Pairing a minibinder with an exposed strand and its neighbouring loops

An exposed beta strand poses a mixed chemical problem. Its backbone offers hydrogen bonds to any strand that lines up with it, but a partner must also accommodate the charged and nonpolar side chains around it. The target here, a BsuPI-related putative proteinase inhibitor from Bacillaceae, presents such a strand beside loops rich in aromatic and aliphatic residues.

The target sequence is: MKNLRPSLILNESDDENLIFTYEIKNEGSEIAILHFNTSQLYEFEISSRELGRVYRYSDGKFFLQVLKEIRILPGESLSFDIKLPSLSKGEYTFTIWLVAQEGNQFVQSQRFNVQ

The starting binder, 69 residues long, is: GGYRLLKKVVFKYPKNISQDELDEKLKEVVFYLEEKYKGKKIRIKIVIYKDGDYLAVEYSVLEEEEENQ

Backbone model:
Amino acid sequence: MKNLRPSLILNESDDENLIFTYEIKNEGSEIAILHFNTSQLYEFEISSRELGRVYRYSDGKFFLQVLKEIRILPGESLSFDIKLPSLSKGEYTFTIWLVAQEGNQFVQSQRFNVQ
Amino acid sequence: GGYRLLKKVVFKYPKNISQDELDEKLKEVVFYLEEKYKGKKIRIKIVIYKDGDYLAVEYSVLEEEEENQ
């Protein structure tokens, strides 16, 4: 985990969908290796104060039971663009993390509005 | 005990591939390898890394060696 920096940025796509960019940058001088027990890389949830959790990425999905590593060289980033599902107008929180054995170290959360 | 390497393959995808698309690719390759080596006790190890403008995915097919006991 040395010098891995997570970040989360909200963008709007050309077709008016909301897209989060979730990035893990290796700011250190050594290769970083993340370990996974399944094929799932990240989990995310979308919630609102009124309704609680309204979306969870893994719901209804099947993931392989495989050993997986992700290697990030010094100065490199692992980056994911995440297109949000259709949501009713309102205020929400997007929370994302890697489901690695090292997991909870990369939690990012951000409030956003759907208009 | 142990493993011997039967096969190693590497595929490259756009570096910002979505997890959904990547998961579909992983399933396709893993199911293919499991069918190709059916009848053997295998384990598939997956290593993912950035290679320039690509996300590289390396699949290693490892066969379990039976213990002599």

All structures and effects on binding come from a predictive model, so they are plausible estimates and not measurements.

At the start, I46 and I48 in the binder's second strand make backbone hydrogen bonds with target L67, E69 and R71. The binder's first helix sets Q19 against target L41, Y42 and Y57, and K27 against target F62 and L64. Each mutant is built on the running best and compared with it, and mutations always refer to the binder.

The mutant N16R+K45Y is predicted to bind more tightly than the start. In a binder loop, N16 only grazes the target, whereas R16 reaches a salt bridge with target D81. Binder K45 pairs with target E69 but lies near the like charge of R71. Tyrosine removes that repulsion, hydrogen bonds to E69 and lies against target L67, which binder R43 no longer covers. Either mutation could supply the gain, and both enter the running best.

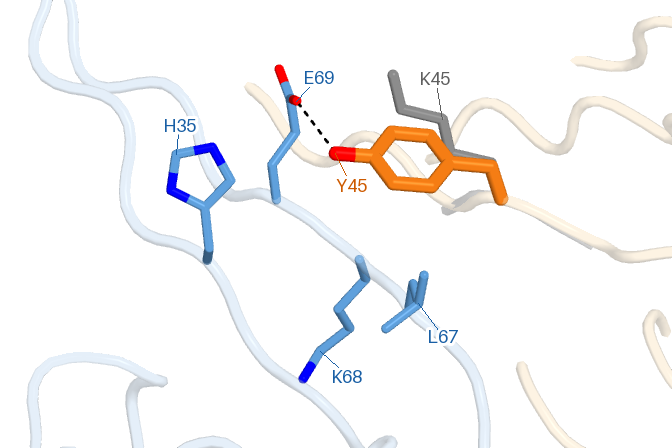
K45Y is shown near target L67, K68 and E69, with the old side chain gray, the new one orange and target residues blue. Dashes in these pictures mark polar contacts in a single prediction; the text goes by what most predictions agree on, which may be fewer bonds.

Q19K+I46L ranks far worse and is set aside. The model finds no reliable placement for this binder, so there are no new contacts to read. Binder Q19 hydrogen bonds to the backbone of target L41 and Y42, and a charged amine may suit that snug site poorly, although the altered branching at position 46 could also contribute.

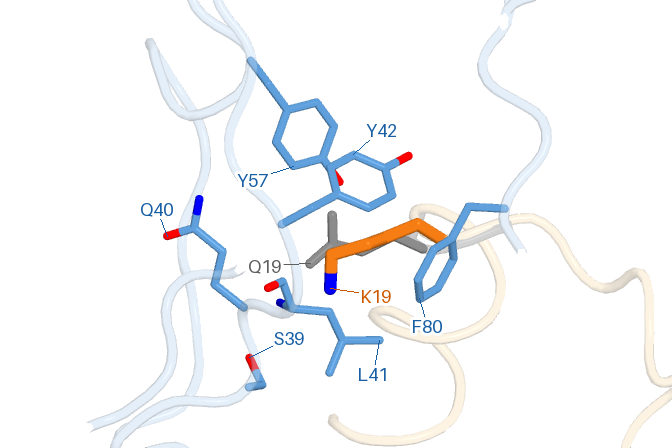
Q19K is laid onto the earlier design's pose, among target L41, Y42 and Y57.

K27W+I48V is predicted to bind more weakly and is not kept. Tryptophan touches target F63 and L64 but gives up the lysine's packing and backbone hydrogen bond at F62, while binder F31 loses its contact with L64. Valine keeps the same partners as binder I48, though with less nonpolar surface to offer them.

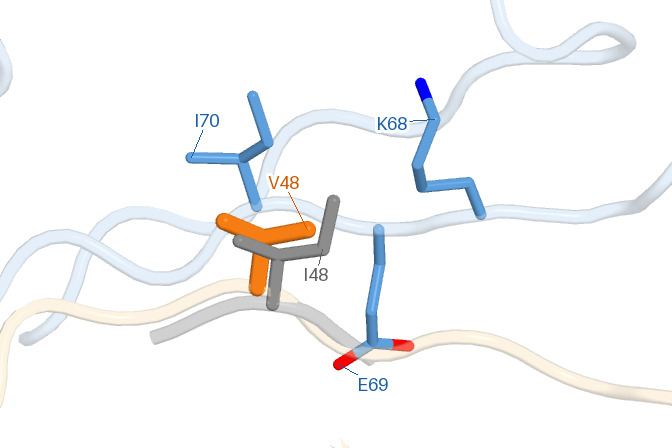
I48V is shown beside target K68, E69 and I70.

With Q19N+I46F, the design ranks worse, and the running best stands. Asparagine adds hydrogen bonding to the backbone of target S39, binder L22 gains contact with target L41, and phenylalanine retains the isoleucine's contacts with target V66 and K68. These contacts do not explain the loss, a reminder that a busier interface need not rank better.

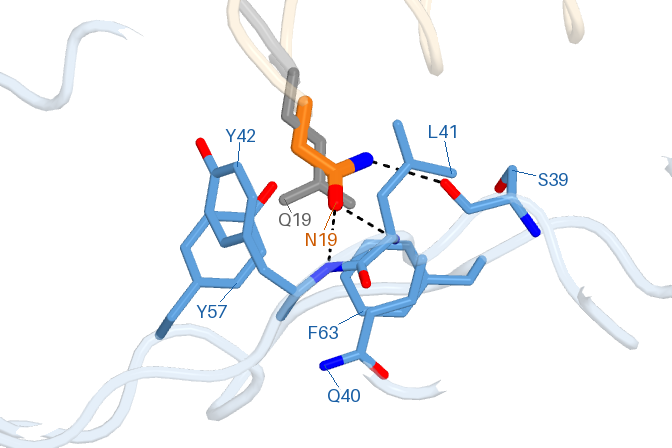
Q19N is shown with target S39, Q40, L41, Y42 and Y57.

L22K+K50R is predicted to bind far more weakly and is discarded. No dependable pose emerges. Arginine preserves the charge of binder K50, which rests on target E76, while binder L22 scarcely reaches target L41. The leucine may help pack the binder's own helix, a role that lysine would fill badly, but this is conjecture.

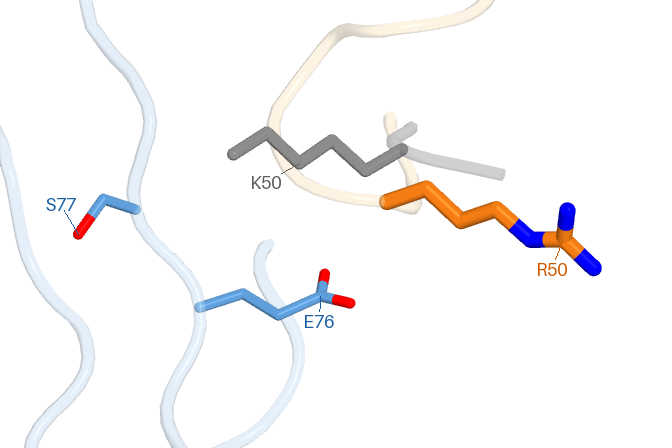
K50R is overlaid on the earlier design's pose, next to target E76 and S77.

K27R+I46F ranks far worse and is also dropped. Arginine keeps the hydrogen bond to the backbone of target F62 but stops packing against that residue, and binder F31 parts from target L64. A new hydrogen bond from binder Q19 to target Y57 evidently does not compensate. F46 again preserves the strand contacts, yet both mutants carrying it lose ground, suggesting that a bulky ring fits poorly here.

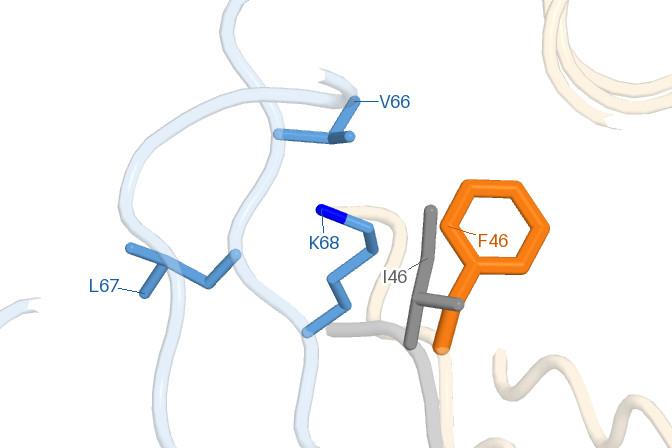
I46F is shown against target V66, L67 and K68.

L26E+I48L ranks better and becomes the running best. Binder L26 makes only glancing contact with the target, whereas glutamate forms a salt bridge with target K68. L48 preserves the isoleucine's backbone pairing and its packing on target K68 and I70. The target lysine now has both a charged partner and nonpolar neighbours. The salt bridge is the visible novelty, though a better fit of leucine may share the credit.

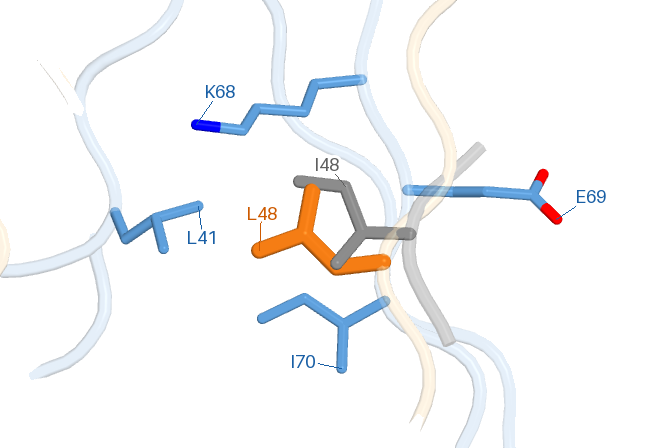
I48L is shown among target L41, K68, E69 and I70.

For I46V+V47N, predicted binding is far weaker, and neither mutation is retained. V46 keeps the partners of isoleucine. N47 gains a hydrogen bond to target R71 but loses the valine's packing on E69, and binder K27 loses its hydrogen bond to target F62. Asparagine is generally a poorer strand former than valine, which may unsettle the pairing.

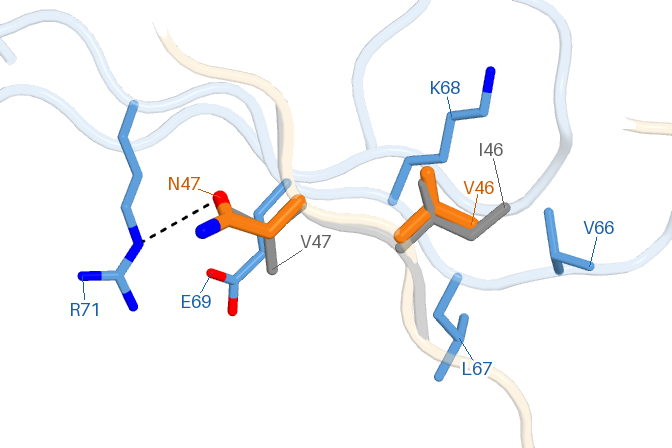
I46V and V47N are shown along target V66, L67, K68, E69 and R71.

L22I+I46V ranks about the same, leaving the running best unchanged. Binder residue 22 stays at the margin of the interface, and V46 still lies on target V66 and K68. The apparent tolerance of valine here points to V47N as the likelier cause of the preceding loss.

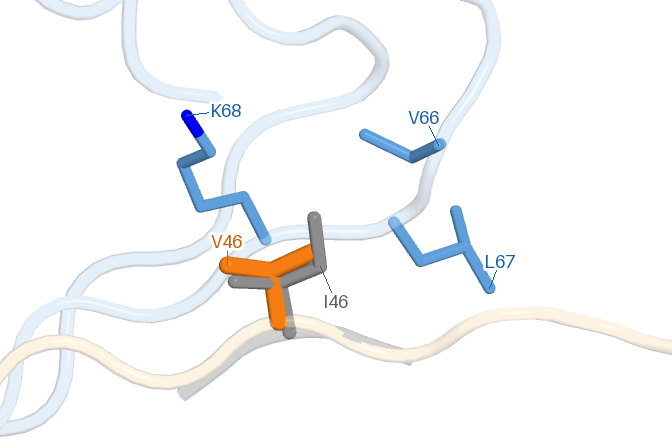
I46V is shown next to target V66, L67 and K68.

Q19I+V47E is predicted to bind about as tightly as the running best and is not adopted. Isoleucine lacks the glutamine's side-chain hydrogen bonds, but it keeps target Y42 and Y57 as neighbours, reaches F80 and I82, and pairs its backbone with D81. Binder E47 forms a salt bridge with target R71 while approaching the like charge of E69. Gains and costs plausibly cancel.

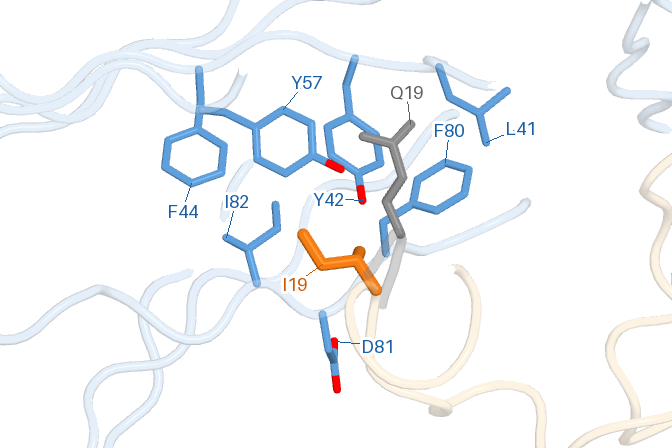
Q19I is shown among target Y42, Y57, F80, D81 and I82.

D23N+K50L is predicted to bind more tightly, and both mutations are carried forward. In the preceding running best, binder D23 and K50 only skim the target. N23 now rests against target F63, and L50 against target E76. Each mutation replaces a little-used charge with a neutral group that packs, which may lower the cost of shedding water on binding.

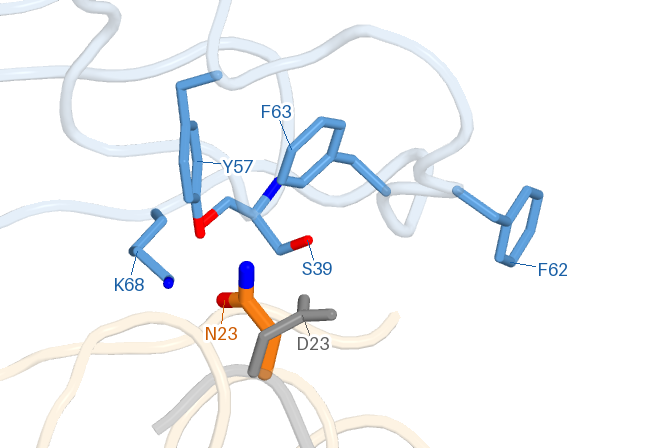
D23N is shown near target S39, F62 and F63.

I46T+L48R ranks far worse and is rejected. The model cannot place this binder with confidence. Binder I46 and L48 normally cover target V66, K68 and I70 with hydrocarbon. Making both polar, with a positive charge near K68, probably spoils that patch.

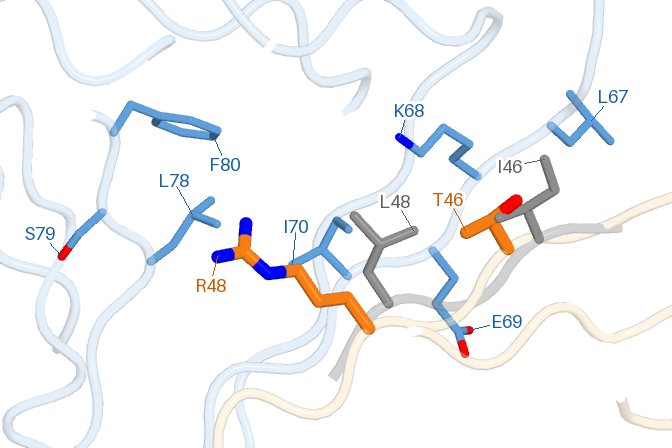
L48R and I46T are shown with target L67, K68, E69 and I70.

Y45R+L48A is predicted to bind more weakly, so the running best stays. Arginine makes a salt bridge with target E69 but forfeits the tyrosine's packing on L67 and E69. Alanine maintains the backbone hydrogen bonds yet is too short to reach target K68 and I70. New contacts from binder F31 to target F62 and L64 appear insufficient to repay the packing lost along the strand.

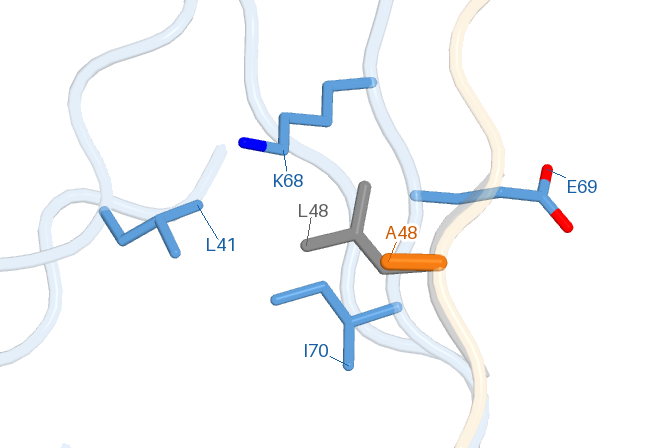
L48A is shown facing target L41, K68, E69 and I70.

The mutant Q19E+Y45A ranks worse and is left behind. Glutamate hydrogen bonds to target Y57 but loses the glutamine's bond to the Y42 backbone, and binder D20 no longer packs against Y57. A45 hardly reaches target L67 and has no hold on E69. The result fits a useful role for the tyrosine, without separating it from the cost of a charge at position 19.

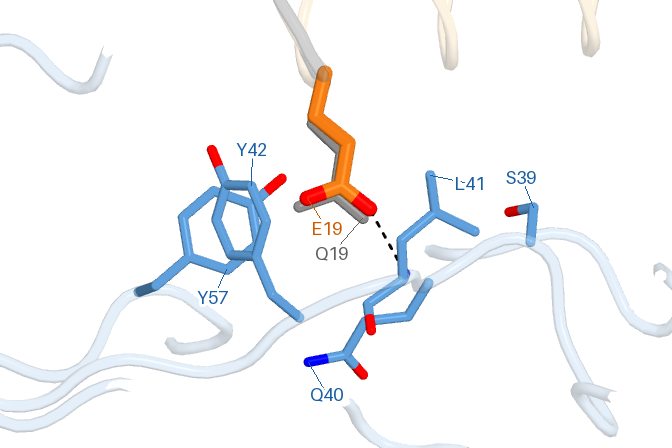
Q19E is shown beside target L41, Y42 and Y57.

Weaker binding is predicted for V47K+L48S, which is not kept. Lysine touches target E69 but loses the valine's contact with R71, perhaps through charge repulsion. Serine, like alanine, preserves the backbone pairing and loses the packing on target K68 and I70. Pairing alone seems to provide only part of what this strand contributes.

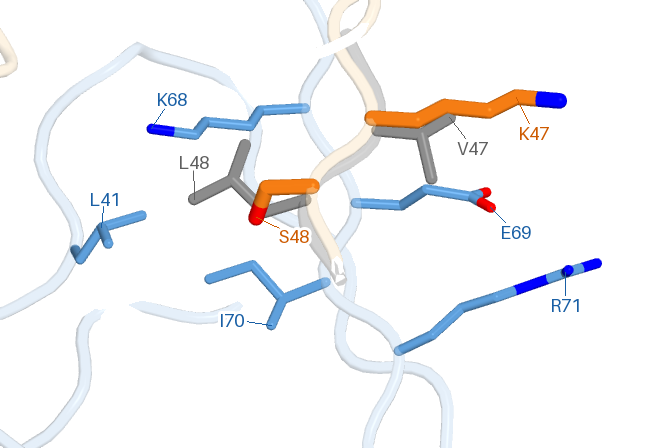
L48S and V47K are shown along target K68, E69, I70 and R71.

K15R+D20N leaves the ranking essentially level, and the running best is retained. Binder K15 only brushes target S79, while arginine hydrogen bonds to the backbone of S77. Such a bond from a loop may be worth little in competition with water. N20 reproduces the aspartate's hydrogen bond and packing with target Y57, suggesting that this contact needs no charge.

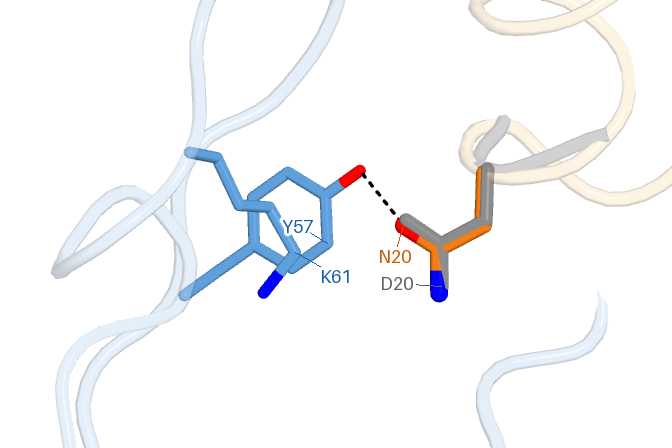
D20N is shown with target Y57 and K61.

K27V+L48M ranks about the same and is not taken up. Valine loses the lysine's hydrogen bond but still packs against target F62 and L64, while binder N23 picks up hydrogen bonds to target S39 and the F62 backbone. Methionine covers target K68 and I70 as leucine does and also reaches L41. Preserved packing and a substitute hydrogen bond may account for the tie.

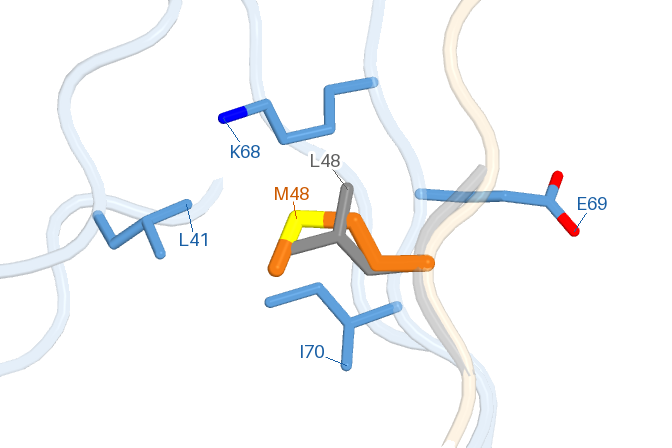
L48M is shown among target L41, K68, E69 and I70.

E26R+K27L is predicted to bind far more weakly and is discarded. Arginine hydrogen bonds to the backbone of target S39, but it turns the salt bridge with K68 into a meeting of like charges. L27 keeps target L64 and loses F62. Binder L48 also comes off K68, and binder N23 trades its packing on target F63 for hydrogen bonds. The charge reversal is a likely cause, though it is not tested alone.

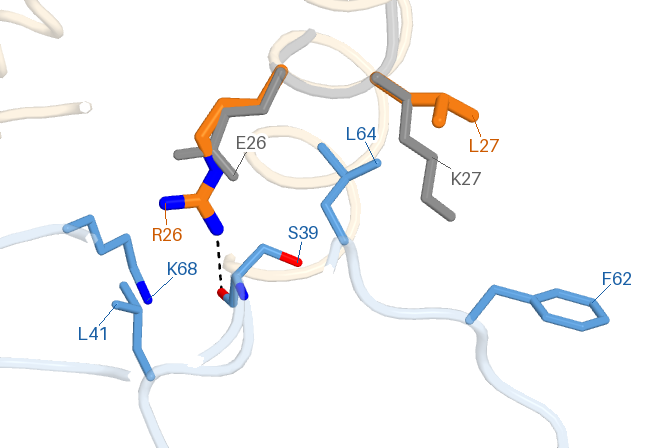
E26R and K27L are shown near target S39, F62, L64 and K68.

The best design overall is N16R+D23N+L26E+K45Y+I48L+K50L. It ranks far better than the start, and its interface is predicted with confidence.

Its sequence is: GGYRLLKKVVFKYPKRISQDELNEKEKEVVFYLEEKYKGKKIRIYIVLYLDGDYLAVEYSVLEEEEENQ

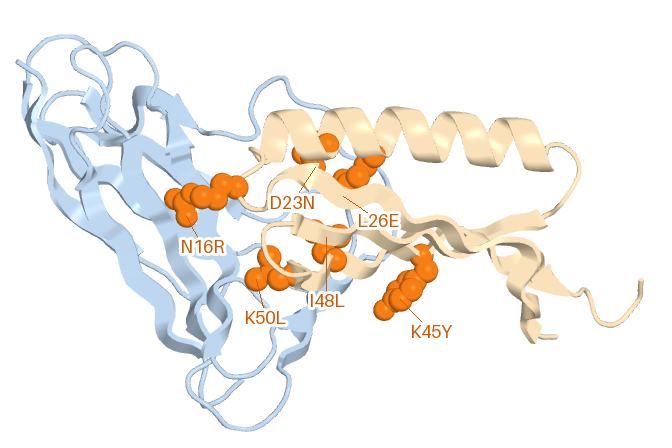
The whole final complex is shown with the target pale blue, the binder pale orange and the side chains that differ from the start as orange spheres.

Because the mutations come in pairs, the preferences of single positions remain inferences. The predictions favor a binder strand that pairs with the backbone of target L67, E69 and R71 and also covers the adjoining side chains. That means tyrosine at binder position 45, isoleucine or valine at 46, valine at 47, and leucine or a similarly sized nonpolar residue at 48, with leucine at 50 against target E76. A phenyl ring at 46, asparagine or lysine at 47, and small or charged residues at 48 all accompany weaker predicted binding.

On the binder's helix, the predictions favor glutamine at 19 against target L41, Y42 and Y57, although isoleucine appears tolerable. They also favor a small hydrogen-bonding residue at 20, asparagine at 23 beside target F63, and a residue at 27 that packs against both target F62 and L64, as lysine and valine do and tryptophan, arginine and leucine do not. Added charge fares best where it has a clear partner, with binder R16 facing target D81 and binder E26 facing target K68. By the same predictions, lysine at binder position 19 or 22 and a new positive charge beside target K68 are best avoided.